Q: A phenylalanine juts from a helix of the target, a carrier domain-containing protein. How does the starting 91-residue minibinder meet it?
Target sequence: MKKGEILAELKKAIYEVQDLSGEKYFEINEHTIPIGNLPGFDSFRVLETLFIVSTALGLEIEDDINLFISPDENRALQLHEISDRIYKQIK
Starting binder: SLIVVLTDEDGEEYELEVDVDYDPRIGEITFDFAKAIFAAMKEFARTHPGLDVTVPIFYNGVEVQSPSRYFIDKRGRLYLVDKNNNRFLVN

Predicted structure:
């Protein structure tokens, strides 16, 4: 599985979550920080996003911790950083 | 406590009380609270197969999370459902 595939599915999933939540459509790229940049995007939406990505990839994604927040810096992450964390779980 | 209300196609309502220390001044559902909500919904699903539900979340009678659609299959598996009826397993 390529890293680019995970990022693509993550972008699609966040667009679906915007639609589910009734929020206005915002263009998303690899530098977007969902928690903080996207209105209404809280931790409930993080989990919804992961359910969608997990289905698209056919894989289980570990959610012990919030993958959208850096564990070391308590900093909200950009999409490419989130994608990298998902990739590391899959090896 | 947050109140998770599941309403099926026949209008029957089911209430789940999720015992979390929600702060209305912050106005957001944190990661641990989101996990607790989905855990409660998954437990509900195990005993209520075949339901198609809409699920708002309330604090002290006030809606704090807009409704999402979910489906529970005949084996008690819980799915998030989008407007196109795509199903995403709640892990």
């Amino acid at each position: 599985m390529k890293k680019g595939e995970i990022l693509a599915e993550l972008k699609k999933a966040i667009y679906e979550v915007q639609d589910l939540s009734g929020e206005k459509y915002f263009e998303i790229n690899e530098h977007t920080i969902p928690i903080g940049n996207l209105p209404g995007f809280d931790s409930f939406r993080v989990l919804e996003t992961l359910f969608i990505v997990s289905t698209a990839l056919g894989l289980e994604i570990e959610d012990d911790i919030n993958l959208f927040i850096s564990p070391d810096e308590n900093r909200a992450l950009q999409l490419h950083e989130i994608s990298d964390r998902i990739y590391k779980q899959i090896k | 406590s947050l109140i998770v209300v599941l309403t099926d196609e026949d209008g029957e309502e089911y209430e789940l009380e999720v015992d979390v220390d929600y702060d209305p001044r912050i106005g957001e559902i944190t990661f641990d609270f989101a996990k607790a909500i989905f855990a409660a919904m998954k437990e509900f699903a195990r005993t209520h197969p075949g339901l198609d539900v809409t699920v708002p979340i309330f604090y002290n009678g006030v809606e704090v999370q807009s409704p999402s659609r979910y489906f529970i299959d005949k084996r008690g598996r819980l799915y998030l459902v989008d407007k196109n009826n795509n199903r995403f397993l709640v892990n």

A: The structures here are models, and every effect on binding is a prediction drawn from them. That ring, target Phe44, lies against binder Ala34, Ile37, Phe38, Ile57 and Gln65. The binder's strands cover a neighboring patch formed by target Leu20, Phe51 and Ile52.

Q: Take the binder mutations Phe31Trp, Lys83Glu, Arg87Lys and Phe88Leu. Phe31 lies against target Leu47 and Ile65, Lys83 pairs with target Asp19, Arg87 grazes target Thr55, and Phe88 covers target Phe51, Ile52 and Thr55.

A: This design ranks far worse than the start. Trp31 keeps similar contacts, but Glu83 replaces a salt bridge with like charges, and Leu88 reaches only target Ile52. Either change could be costly.

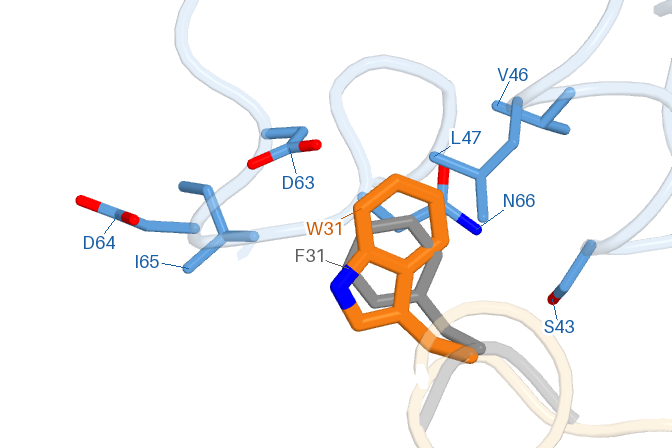
Phe31Trp near target Ser43, Leu47 and Ile65, with the old side chain gray, the new one orange and target residues blue. Dashes in these pictures mark polar contacts in a single prediction; the discussion ignores those that don't recur across predictions.

Q: What about Ile29Arg, Tyr70Ser, Asp82Glu and Lys83Asn? Ile29 and Tyr70 skim target Phe44, Asp82 sits near target Glu16, and Lys83 has its salt bridge.

A: Computed binding goes down sharply. Asn83 hardly reaches target Asp19, and binder Ile57 and Gln65 leave target Phe44, so the damage probably extends beyond the lost charge pair.

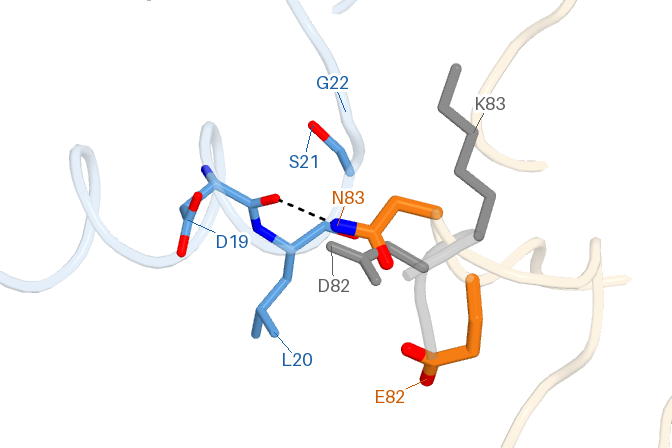
Asp82Glu and Lys83Asn by target Asp19 and Leu20, with the old binder laid onto the new pose.

Q: And Ile37Arg, Lys83Leu, Phe88Leu and Asn91Ala? Ile37 touches target Phe44, Asn91 hydrogen-bonds to target Ser54, and Lys83 and Phe88 sit as before.

A: It comes out far behind in the prediction. Arg37 still meets target Phe44, but the salt bridge and Ser54 bond vanish, and Leu88 again covers less. These losses may add up.

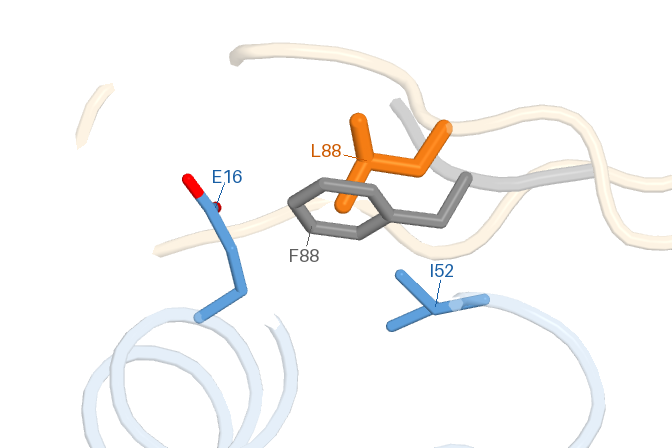
Phe88Leu near target Glu16 and Ile52, with the old binder laid onto the new pose.

Q: Consider Glu12Arg, Phe31His and Ser66Asn. Glu12 has no lasting contact, Phe31 rests on target Leu47, and Ser66 hydrogen-bonds to target Arg45.

A: The ranking hardly moves, so the start remains the working design. His31 adds a hydrogen bond to the backbone of target Asp63, and binder Asn66 reaches target Ser21 and Glu23. Extra hydrogen bonds may only repay the cost of displacing water.

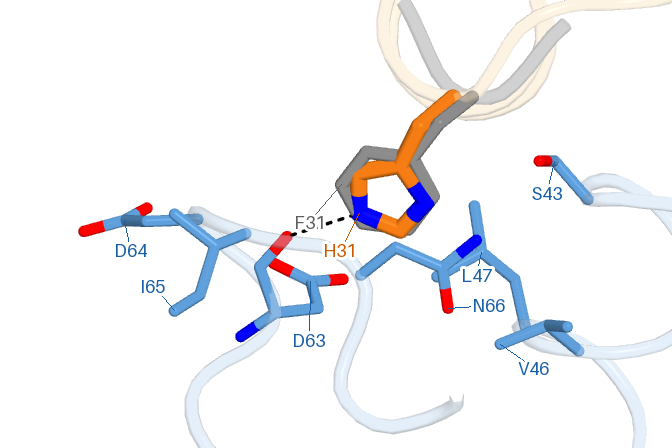
Phe31His beside target Ser43, Leu47 and Asp63.

Q: How do Gln65Lys and Leu80Ala fare? Gln65 touches target Phe44 and hydrogen-bonds to target Arg45, while Leu80 nestles among target Leu20, Glu48 and Ile52.

A: They rank far worse. Lys65 brings positive charge close to that arginine, and Ala80 only brushes target Leu20. Repulsion and an underfilled patch are both plausible causes.

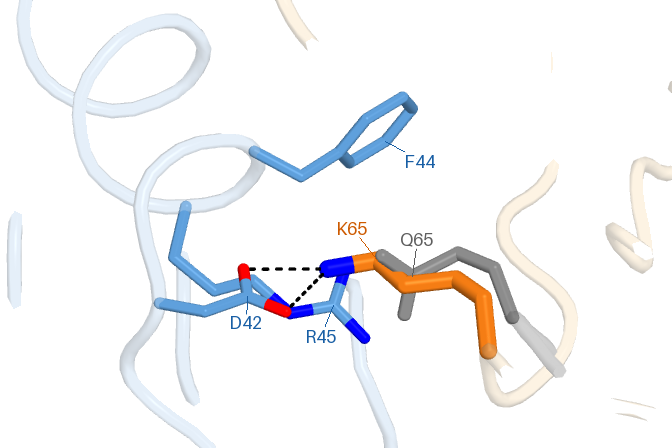
Gln65Lys with target Asp42, Phe44 and Arg45.

Q: What of Gln65Asp with Tyr70Asp? Gln65 bonds to target Arg45, and Tyr70 lightly touches target Phe44 and Glu48.

A: The design falls far behind in the prediction. The model cannot place the binder reliably, so new contacts are unknown. Added negative charge may suit a surface bearing Asp42 and Glu48 poorly.

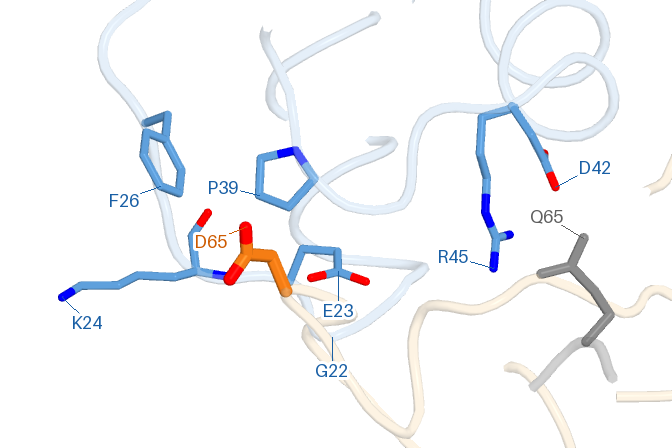
Gln65Asp near target Asp42 and Arg45, with the variant laid onto the earlier design's pose.

Q: Next come Phe31His, Phe33Ala and Phe71His. Of these rings, only Phe31 steadily touches the target, around Ser43 and Leu47.

A: Computed binding goes up, and this becomes the working design. His31 again bonds to the backbone of target Asp63, while binder Glu28 and Ile29 settle against target Asp42. Ala33 and His71 make no steady contact, so any contribution from them is probably indirect.

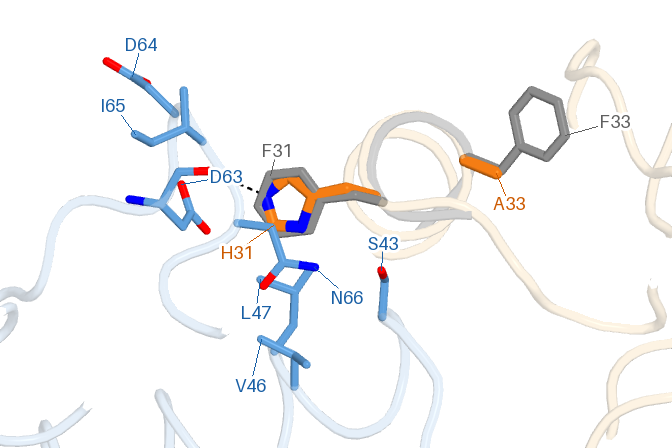
Phe31His and Phe33Ala, with target Ser43, Leu47 and Asp63.

Q: Then Phe38Ile, Gln65Tyr, Phe88Ser and Val90Trp? Phe38 spans target Phe44, Leu47 and Phe51, Gln65 bonds to target Arg45, and Phe88 and Val90 both touch target Phe51.

A: That set ranks far worse. Ile38 keeps the same partners, Tyr65 keeps the hydrogen bond, and Trp90 adds target Glu48. Ser88, however, retains only target Ile52, and binder Glu28 and Ile29 lose contacts. Removing the ring at 88 is one likely cost.

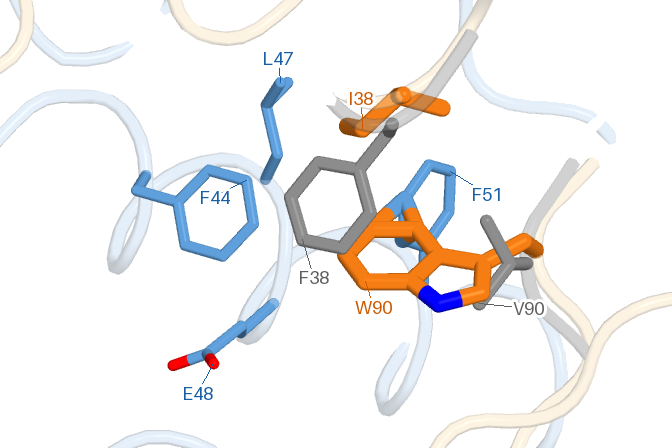
Phe38Ile and Val90Trp around target Phe44, Leu47, Glu48 and Phe51.

Q: Suppose His31Phe and His71Phe restore those rings, alongside Glu28Arg and Asn91Gln. His31 bonds to target Asp63, His71 has no steady partner, Glu28 touches target Asp42, and Asn91 bonds to target Ser54.

A: Computed binding stays about level, and nothing is kept. Phe31 loses the Asp63 hydrogen bond, Arg28 still touches target Asp42, and Gln91 adds target Phe51. The histidines seem dispensable, which hints that Phe33Ala mattered earlier, though no design isolates it.

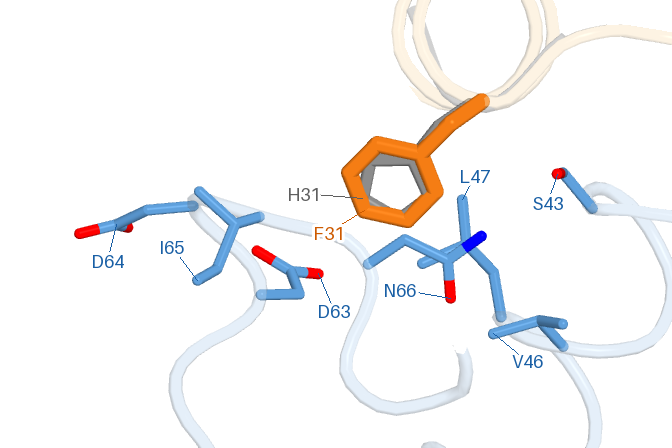
His31Phe among target Ser43, Leu47, Asp63 and Ile65.

Q: What happens with Lys35Glu and Ile57Lys? Lys35 forms a salt bridge with target Asp64, and Ile57 leans on target Phe44.

A: Computed binding goes down steeply. Glu35 faces the like charge of target Asp63, and Lys57 loses the ring. The acidic loop probably prefers a positive neighbor, and the ring a nonpolar one.

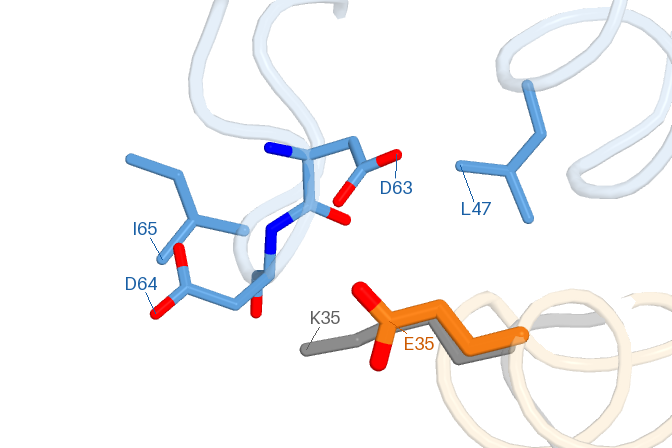
Lys35Glu near target Leu47, Asp63 and Asp64.

Q: And just Glu12Arg with Asn91Gln? Glu12 has no target partner, while Asn91 bonds to target Ser54.

A: The ranking is essentially unchanged, and the working design stands. Arg12 also finds no partner, and Gln91 exchanges the hydrogen bond for contact with target Phe51 and Ser54, apparently an even trade.

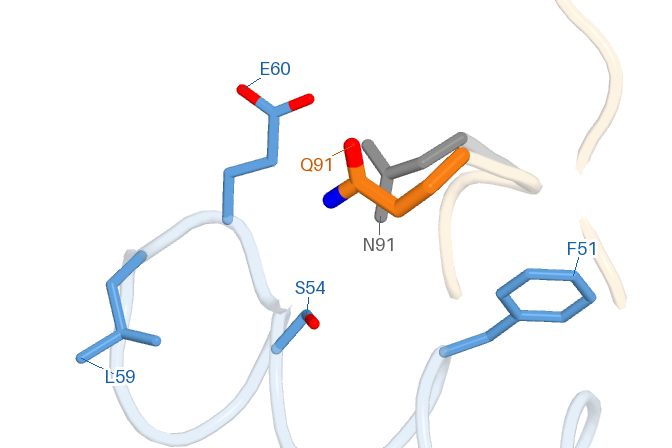
Asn91Gln next to target Phe51 and Ser54.

Q: What if Glu12Arg and Asn91Gln come with Glu63Gln and Ser66Asn? Binder Glu63 makes no steady contact, and Ser66 now only grazes target Ser21 and Arg45.

A: This comes out ahead in the prediction, and all four carry forward. Binder Asn66 hydrogen-bonds to the backbone of target Ser21 and, through its own backbone, to target Arg45. Gln63 has no partner but removes a negative charge, which may suit this acidic target. The previous design points toward these two additions, although Ser66Asn appeared earlier in a set that gained nothing.

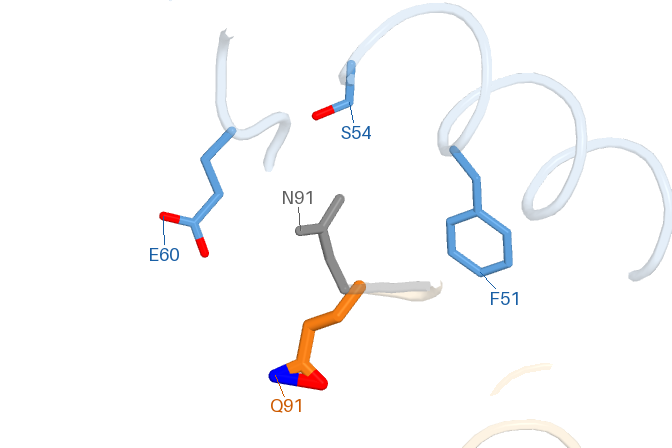
Asn91Gln with target Phe51, Ser54 and Glu60.

Q: How about Ala34Asn, Phe38Trp, Leu80Phe and Leu89Lys? Ala34 and Phe38 touch target Phe44 and Leu47, Leu80 meets target Leu20 and Ile52, and Leu89 skims target Thr55.

A: The design ranks far worse. Asn34 bonds to target Ser43, Trp38 adds target Glu48, and Phe80 and Lys89 keep their neighbors. Yet binder Glu28 and Ile29 lose their hold on target Asp42 and Ser43, suggesting that added bulk shifts the binder.

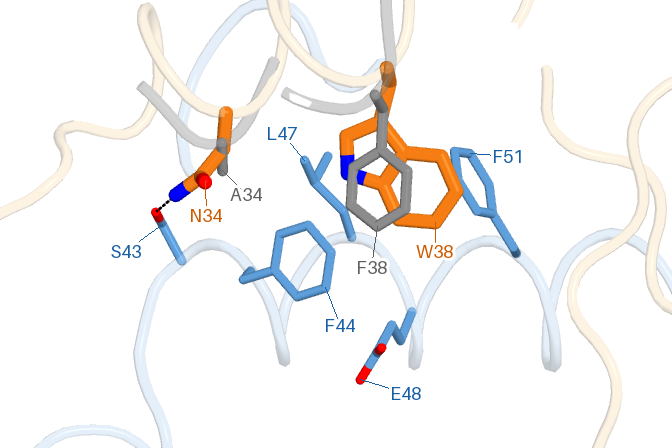
Phe38Trp and Ala34Asn against target Ser43, Phe44, Leu47 and Phe51.

Q: Now Tyr70Ile, Leu80Pro and Asp82Phe. Tyr70 currently hydrogen-bonds to target Glu48, Leu80 occupies its nonpolar patch, and Asp82 sits near the like charge of target Glu16.

A: It lands far behind in the prediction. Phe82 gains contact with target Glu16, Leu20 and Ile52, but Ile70 loses its bond and binder Lys83 its salt bridge. Pro80 shifts toward target Phe51 and, lacking a backbone NH, may distort its strand.

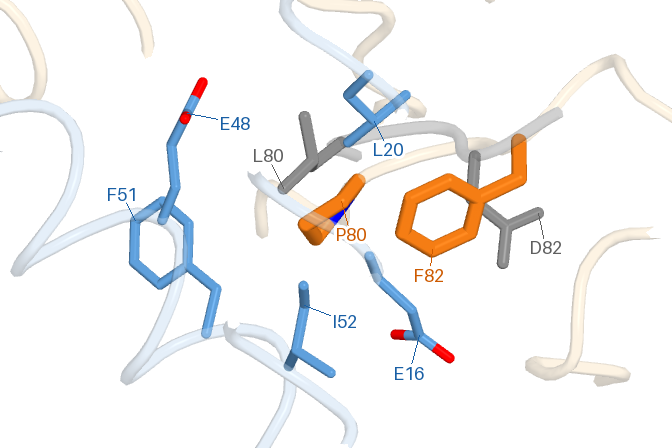
Asp82Phe and Leu80Pro near target Glu16, Leu20, Phe51 and Ile52.

Q: What about Val81Ile, Asp82Ser and Gln91Asn? Val81 brushes target Leu20, Asp82 neighbors target Glu16, and Gln91 grazes target Phe51 and Ser54.

A: Computed binding goes down. Ser82 removes the like-charge pairing and Asn91 regains its Ser54 bond, so local contacts explain little. Elsewhere, binder Ile29 loses its backbone bonds and Ala34 leaves target Phe44, which may matter more.

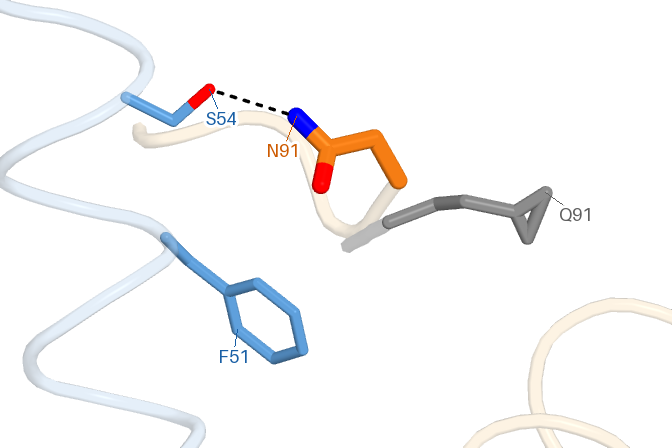
Gln91Asn beside target Phe51 and Ser54.

Q: Consider His31Tyr, Val62Asn, Asn66Gly and Leu80Tyr. His31 bonds to target Ser43 and Asp63, Val62 has no partner, binder Asn66 bonds to target Ser21 and Arg45, and Leu80 touches target Leu20, Glu48 and Ile52.

A: Together they rank far worse. Both tyrosines keep the old partners, but Gly66 loses its hydrogen bonds, as does binder Ile29. Larger rings and a floppier loop could each disturb the fit.

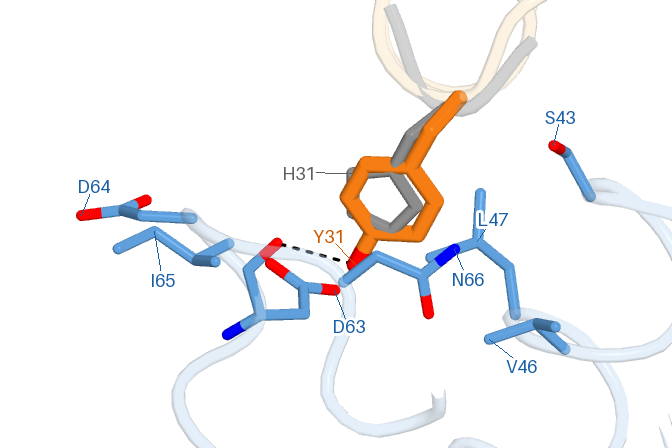
His31Tyr with target Ser43, Val46, Leu47 and Asp63.

Q: And Leu80Met with Phe88Thr? Both original residues touch target Ile52, with Leu80 also reaching target Leu20, and Phe88 target Phe51 and Thr55.

A: The pair comes out behind in the prediction. Met80 trades target Leu20 for Phe51, Thr88 loses target Thr55, and binder Ser68 and Tyr70 stop bonding to target Glu48. The original shapes appear to fit this patch more closely.

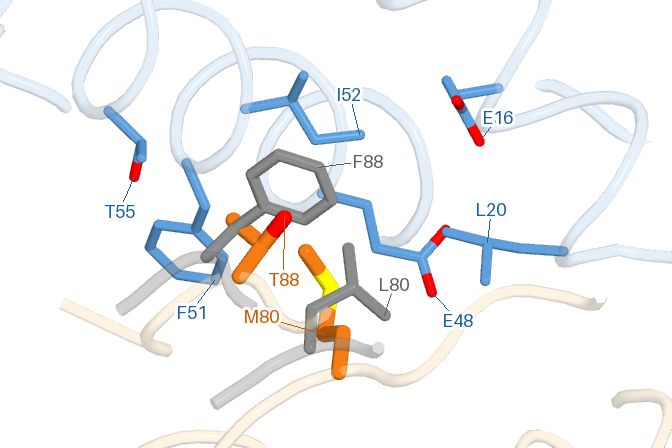
Phe88Thr and Leu80Met over target Leu20, Glu48, Phe51, Ile52 and Thr55.

Q: What do Pro56Ala and Leu89Arg do? Pro56 is a strand residue without steady target contact, and Leu89 only skims target Phe51 and Thr55.

A: The design ranks better and becomes the working design. Arg89 bonds through its backbone to target Thr55, and binder Gln65 leaves target Phe44 and bonds to the backbone of target Gly40. Alanine may relax the strand, or positive charge may help, but the two mutations are not separated.

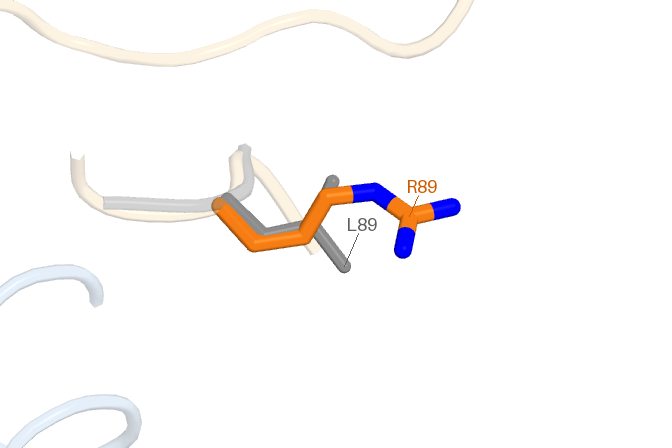
Leu89Arg, with no target residue near enough to be drawn.

Q: How do Phe38Tyr, Ile57Trp and Val90Ile compare? Phe38 spans target Phe44, Leu47 and Phe51, Ile57 touches target Phe44, and Val90 touches target Phe51.

A: Computed binding goes down by a large margin. All three keep their partners, but binder Glu28 and Ile29 come away from target Asp42. Extra bulk may again be unseating that loop.

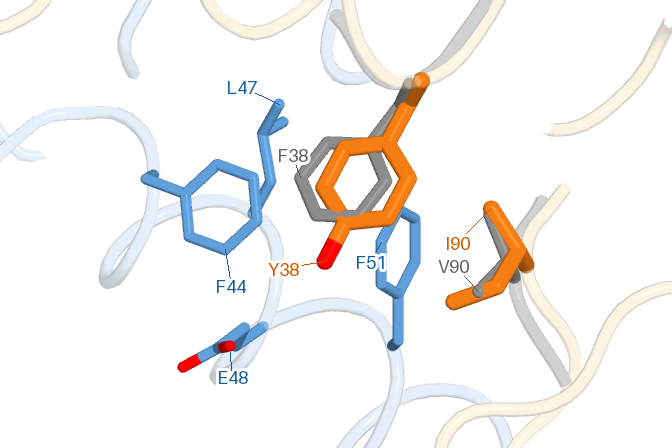
Phe38Tyr and Val90Ile by target Phe44, Leu47 and Phe51.

Q: Which design is best overall?

A: The one that adds Pro56Ala and Leu89Arg to Glu12Arg, Phe31His, Phe33Ala, Glu63Gln, Ser66Asn, Phe71His and Asn91Gln. It ranks far better than the start, with a confidently predicted interface.
Final binder: SLIVVLTDEDGREYELEVDVDYDPRIGEITHDAAKAIFAAMKEFARTHPGLDVTVAIFYNGVQVQNPSRYHIDKRGRLYLVDKNNNRFRVQ

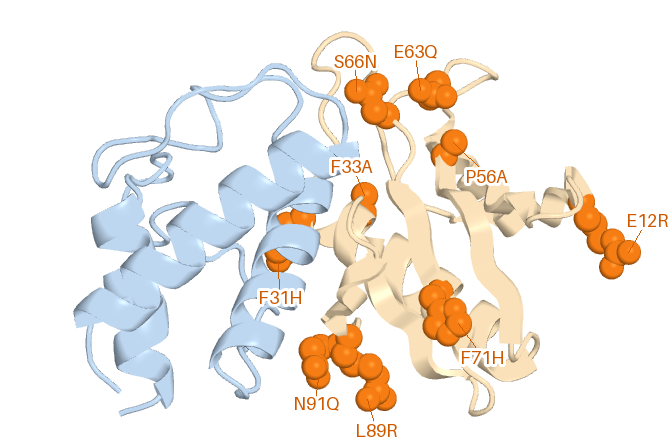
The whole final complex, with the target pale blue, the binder pale orange and side chains that differ from the start as orange spheres.

Q: So what does this target want from a binder?

A: The predictions favor close-fitting nonpolar side chains at the center: binder Ala34, Ile37, Phe38 and Ile57 around target Phe44, and binder Leu80, Phe88 and Val90 across target Leu20, Phe51 and Ile52. Binder position 31 accepts histidine or phenylalanine.

Around the rim, they favor lysines at binder 35 and 83, facing target Asp63, Asp64 and Asp19. Neutral hydrogen-bonding groups suit binder 65 and 66, near target Arg45, and binder 68 and 70, at target Glu48. The backbone of binder Ile29 should stay seated against target Asp42 and Ser43.

Because mutations came in groups, the warnings are inferences too. The predictions disfavor acids in place of those lysines, either charge at binder 65, smaller residues at 88, and shrinking or enlarging the snug residues at 38 and 80.